Editing a nanobody against a Planctomycetota transmembrane protein

The target is a transmembrane protein from Planctomycetota, possibly just one domain of it: MTSKKLTLADLENNEPLPEILEAEWAKDQVLQLFADLSEGADVQHVQMKSTATDATVSLAEAASAFAADEAQAIQVRYVFENEMWCDTIMPGNPTTKIIRNRLPTG

The starting nanobody, numbered sequentially along its chain: QVQLQESGGGLVQPGGSLRLSCAASGSISAFKRIGWYRQAPGKQREQVATITSGGRKEYADSVKGRFTISRDNAKNTVYLQMNSLKPEDTAVYYCNAIRLGLGGRKIESWGQGTQVTVSS

Modelled complex:
Amino acid sequence: MTSKKLTLADLENNEPLPEILEAEWAKDQVLQLFADLSEGADVQHVQMKSTATDATVSLAEAASAFAADEAQAIQVRYVFENEMWCDTIMPGNPTTKIIRNRLPTG
Amino acid sequence: QVQLQESGGGLVQPGGSLRLSCAASGSISAFKRIGWYRQAPGKQREQVATITSGGRKEYADSVKGRFTISRDNAKNTVYLQMNSLKPEDTAVYYCNAIRLGLGGRKIESWGQGTQVTVSS
């Protein structure tokens, strides 16, 4: 069974977020995501795909590349509030697609 | 952290109008929901009007047809147009915004409030 996609009603009703979140975010929301990750998460791994490379990078490198419209995809694995999360960031125009998965804790 | 500042409150006679403004220190397009709440003396804070990032508006039954919420993303400002004001609309009006944080967390911001007084 596929995981439930997040709807607008789920956001508005104060319900727990589903195991998988899919959303379209403005650039400013994604920039805030990078700031939140830097300040409040235990970042485990950052992978970035660009025209020339698909490599492990630092969070700061990924944030800079996103801000400069140089990243094709970024994936961040992190621990937050004792849970493992993976955010996949796929820049587009006019918005960026975000997929957030809660990962099993072993 | 985004700061919210309300303005436009004041004293007005019954039947009058006011427009409240909520200026944000950052982009309001980053919020999933932003809107207005009010609190009268001795009462619990109640929702008045909200607008989502997708433009969906909700109003309390007591203000429908009289109040209109709107936003201007270029000015990072949300407005509450209040028409046909009644004494029972007297309250401190607060701006509130919610955005998504990390994991499953929602992050909530409040303004300091602006007083609206409706009295003859």

All structures and effects on binding here are computed predictions, not measurements.

The first design, R56->Y + R99->I, comes out behind the starting nanobody in the prediction. R56 in CDR2 only grazes target L8, while R99 in CDR3 lies against target Q32 and forms a salt bridge with D36. The variant cannot be placed reliably. Losing the bridge is a plausible cause, but the edits are not tested apart.

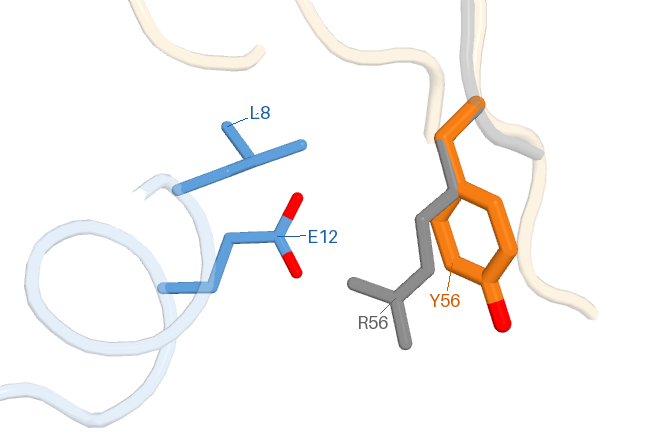
R56->Y laid onto the earlier pose near target L8 and E12, with the old side chain gray, the new one orange and target residues blue. Only one of the repeated predictions is pictured each time, with dashes for its possible hydrogen bonds; the discussion ignores those that don't recur across predictions.

K32->N, in CDR1, comes out ahead and becomes the baseline. Both lysine and the shorter, neutral asparagine rest against target L11, and binder S29 gains a contact with target D28. Shedding a charge beside a leucine may help, though the contacts say little about why.

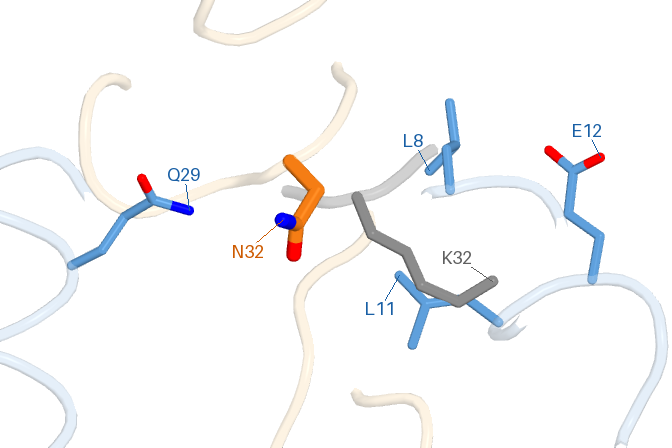
K32->N with target L8, L11, E12 and Q29.

With L100->R + G103->A in CDR3, the prediction falls far behind the baseline. Binder L100 sits against target L11 and W25, and G103 brushes target F80, W85 and R100. No dependable pose emerges after the edits. A charge on a hydrophobic patch could be responsible, as could a methyl group where space is tight.

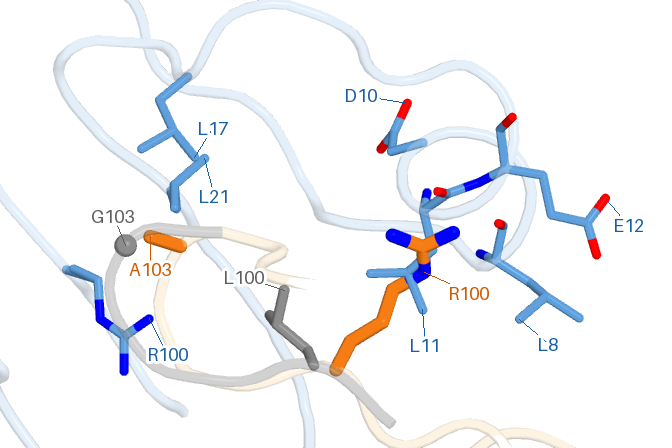
L100->R + G103->A laid onto the earlier pose, with target residues including L8, L11, L17 and R100.

G103->N alone also lands far behind. The asparagine presses against target F80 and W85, which glycine hardly reaches, but neighboring binder L102 loses target Y78. The loop may need glycine's small size or backbone freedom to seat L102 properly.

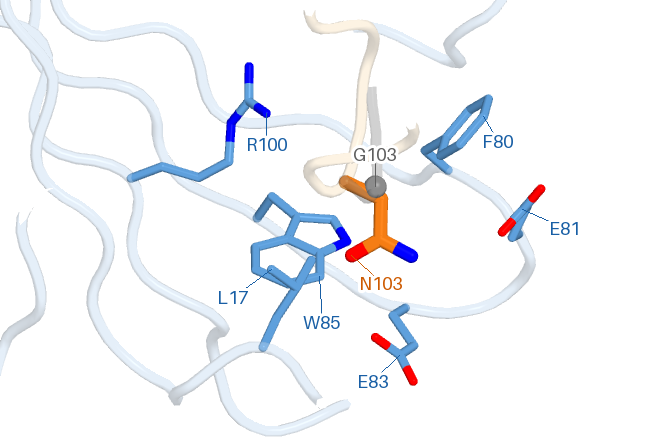
G103->N with target residues including F80, W85 and R100.

R33->E, in CDR1, comes out level with the baseline. Arginine touches target L8 and forms a salt bridge with E12. Glutamate keeps the L8 contact but puts like charges together, and binder N32 loses target L11. Since even a charge reversal is tolerated, this bridge seems to contribute little. R33 stays.

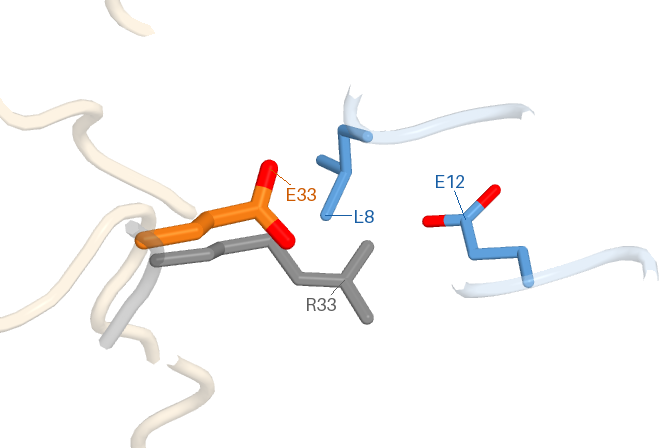
R33->E with target L8 and E12.

The prediction is about the same for S29->Y, also in CDR1. Serine and tyrosine both lie against target D28, so the large ring finds no new partner. The baseline keeps its serine.

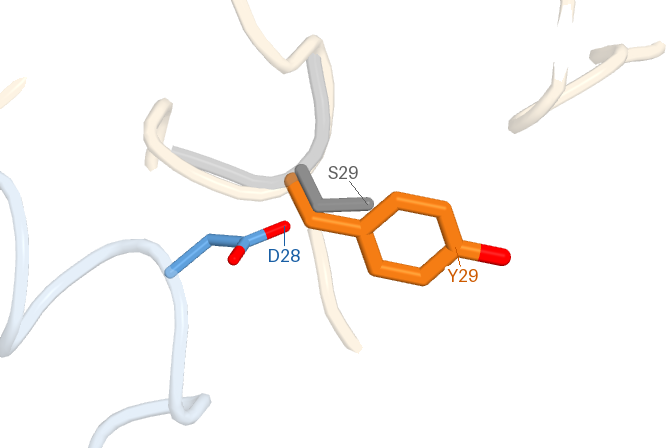
S29->Y with target D28.

R99->D comes out behind. Arginine's contact with target Q32 and bridge to D36 disappear, and the aspartate holds no steady contact. The nanobody shifts: its S53 hydrogen-bonds to target Q29 and the E24 backbone, while its S29, N32 and R33 lose target D28, L11 and L8, respectively. A short acid is presumably a poor partner for the acidic D36.

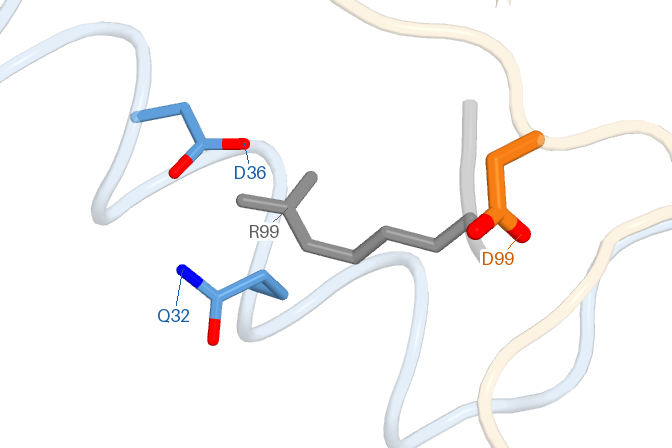
R99->D with target Q32 and D36.

R99->V puts the design far behind. Valine likewise finds no lasting contact and the pose moves, separating binder S29 from target D28, N32 from L11, and L102 from Y78. Valine is uncharged, so repulsion cannot be the whole story at position 99. Arginine's reach and positive charge appear to hold the pose, though the contacts do not settle why valine fares worse than aspartate.

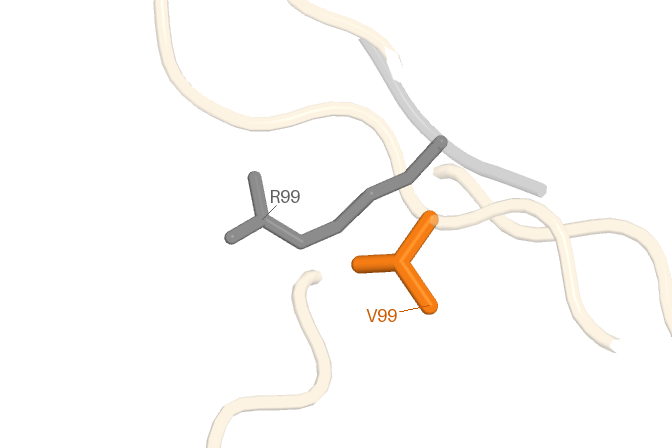
R99->V, with the old binder laid onto the new pose and no target residue close enough to be drawn.

G103->S trails the baseline in the prediction. Serine settles against target F80, where glycine makes only glancing contact. It costs less than asparagine does, which fits the idea that this spot in CDR3 has little room for a side chain.

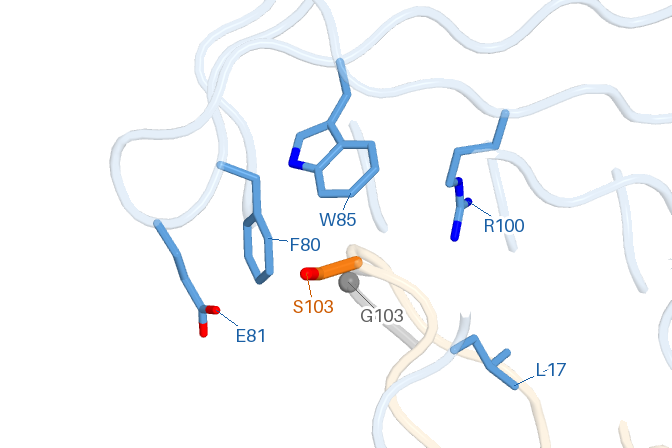
G103->S with target residues including F80, W85 and R100.

A30->I + I98->A comes out ahead, and both edits enter the baseline. In CDR1, isoleucine keeps alanine's contact with target Q32 and also reaches D28. In CDR3, position 98 shrinks and trades target L11 for L8. Binder N32 makes the same trade, and binder L100 and K106 pick up L8 too. Trimming position 98 may let the loops close around that leucine while I30 covers more of a target helix, but neither edit can be credited alone.

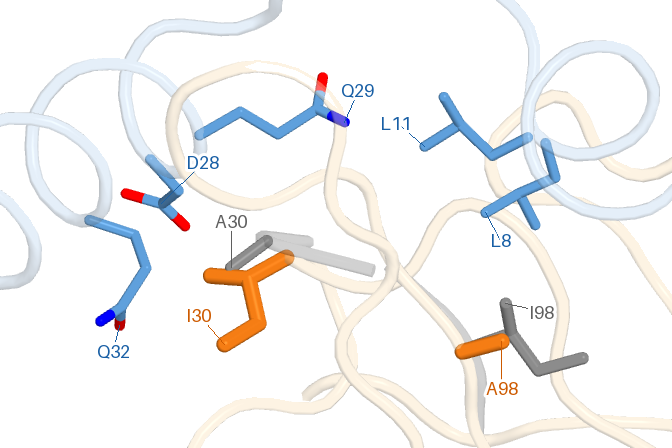
A30->I + I98->A with target L8, L11, D28, Q29 and Q32.

For R99->W, the prediction is far behind the new baseline. Arginine still meets target Q32 and D36, whereas the tryptophan variant has no trustworthy placement. Tryptophan is large but cannot form the salt bridge, so bulk seems to be no substitute.

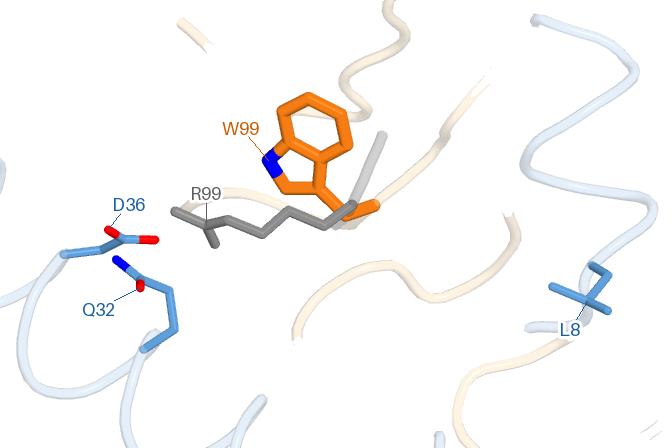
R99->W with target L8, Q32 and D36.

L102->K + G103->K also comes out far behind. Binder L102 nestles among target D36, L37, Y78 and F80, with G103 skimming F80, W85 and R100. With two lysines, the pose is too uncertain to read. Charge probably suits this largely hydrophobic site poorly, but other side chains at 103 already hurt on their own, so the cost of replacing L102 is unknown.

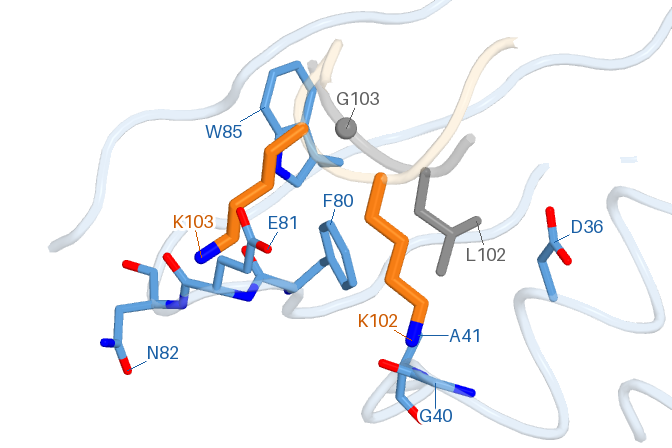
L102->K + G103->K laid onto the earlier pose, with target residues including D36, F80, E81 and W85.

I30->Y ends up behind the baseline. Tyrosine keeps isoleucine's contacts with target D28 and Q32 and adds Q29, so the contacts do not explain the loss. The ring may simply fit the helix surface less well than a compact aliphatic side chain.

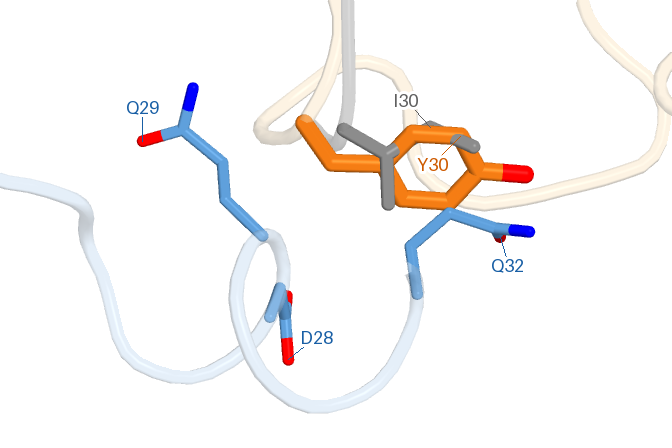
I30->Y with target D28, Q29 and Q32.

I30->L + R99->Q comes out behind as well. Leucine keeps target D28 but loses Q32, and glutamine only brushes Q32, with no bridge to D36. In the shifted pose, target Q29 hydrogen-bonds to binder S53 and the backbone of L30 and F31. Binder L100 leaves target L6 and L8 for L21, and A98 also loses L8. The result matches the other R99 replacements, although L30 may share the blame.

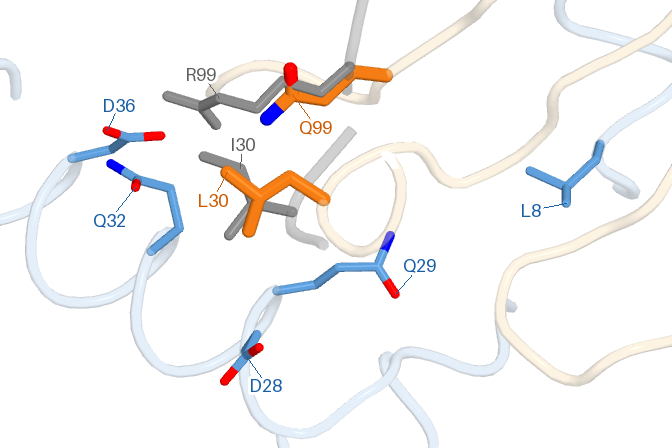
I30->L + R99->Q with target L8, D28, Q29, Q32 and D36.

The prediction puts R105->F, in CDR3, behind the baseline. Phenylalanine keeps the contact with target F80 but gives up arginine's salt bridge to E81. Binder L102 gains target G40 and A41, while A98 loses L8 and K106 loses its contact and bridge with E12. The charge at 105 seems to be worth more than an aromatic pairing.

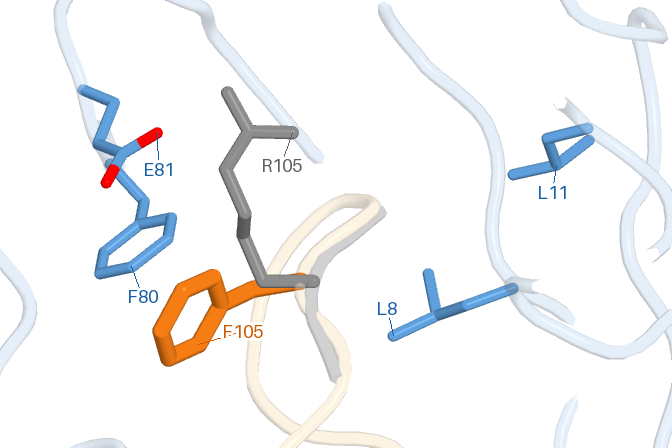
R105->F with target L8, L11, F80 and E81.

R33->K comes out about even and is not carried forward. Lysine touches target L8 as arginine does, but without the bridge to E12. Binder K106 also loses its bridge to E12, while binder E108 is no longer close to that like charge. As with glutamate, position 33 looks forgiving.

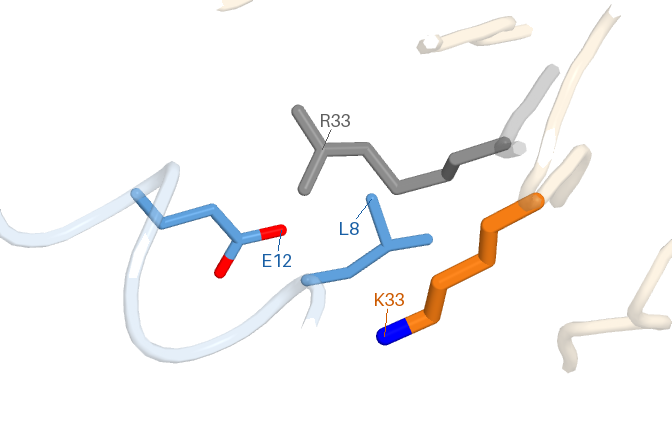
R33->K with target L8 and E12.

With I30->L + K106->E, the design falls behind. Leucine keeps both target D28 and Q32 here. In CDR3, K106 lies against target L8 and bridges to E12, whereas glutamate makes no stable contact. Binder R33 loses its own E12 bridge, N32 and A98 lose L8, and L102 gains G40 and A41. An acid near E12 may push this side away, but L30 is never tested alone, so the cause stays open.

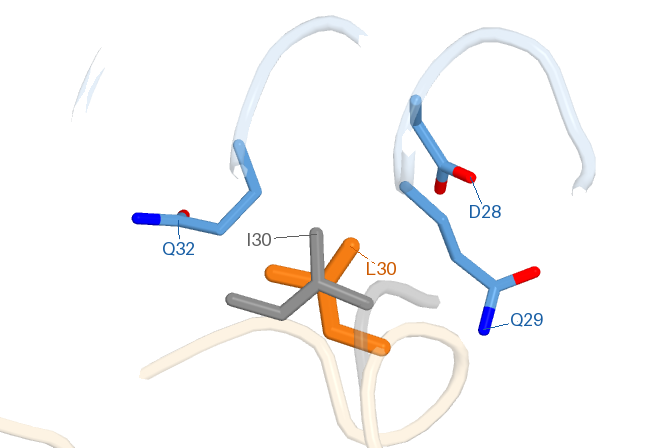
I30->L with target D28, Q29 and Q32.

L100->I, in CDR3, comes out ahead in the prediction and is kept. Leucine contacts target L6, L8 and L11, and isoleucine retains these while adding T7 and W25. Binder R105 loses its contact with target F80 but keeps the E81 bridge. Branching closer to the backbone probably fits this hydrophobic patch better.

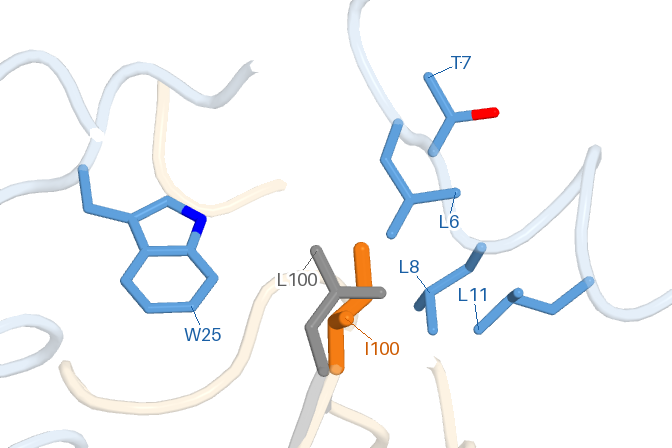
L100->I with target L6, T7, L8, L11 and W25.

The best design overall carries A30->I + K32->N + I98->A + L100->I. It comes out far ahead of the start in the prediction, with a confidently modelled interface.

Its sequence is: QVQLQESGGGLVQPGGSLRLSCAASGSISIFNRIGWYRQAPGKQREQVATITSGGRKEYADSVKGRFTISRDNAKNTVYLQMNSLKPEDTAVYYCNAARIGLGGRKIESWGQGTQVTVSS

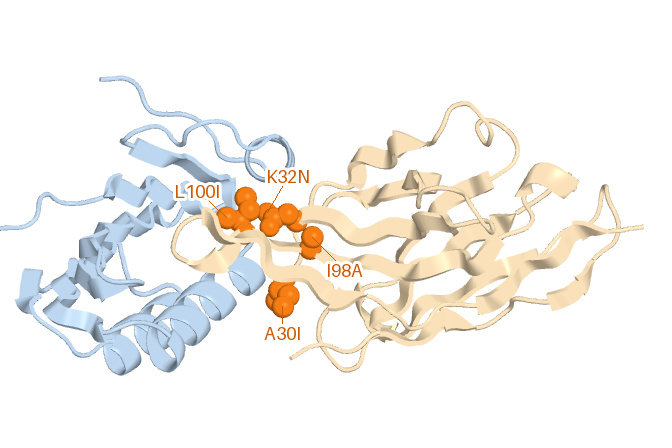
The whole final complex, with the target pale blue, the binder pale orange and the side chains that differ from the start as orange spheres.

Against this target, the predictions favor a CDR3 that covers two hydrophobic patches and pairs with the acids beside them. Binder position 100 does best as isoleucine, against target L6, L8, L11 and W25. Binder L102 occupies the patch formed by target L37, Y78 and F80, flanked by G101, whose backbone hydrogen-bonds to target R100, and by G103, which is best left as glycine. Arginine at binder 99, facing target D36, is the clearest preference, since every design that replaces it falls behind. Arginine at 105 for target E81 is also favored, as is lysine at 106 near E12, on weaker evidence.

Around this core, the predictions favor a neutral asparagine at binder 32 and the combination of isoleucine at 30 with a small alanine at 98, while 29 and 33 tolerate the edits tried. They argue against a side chain at 103, tyrosine at 30 and, more tentatively, charges at 100 or 102 and an acid at 106.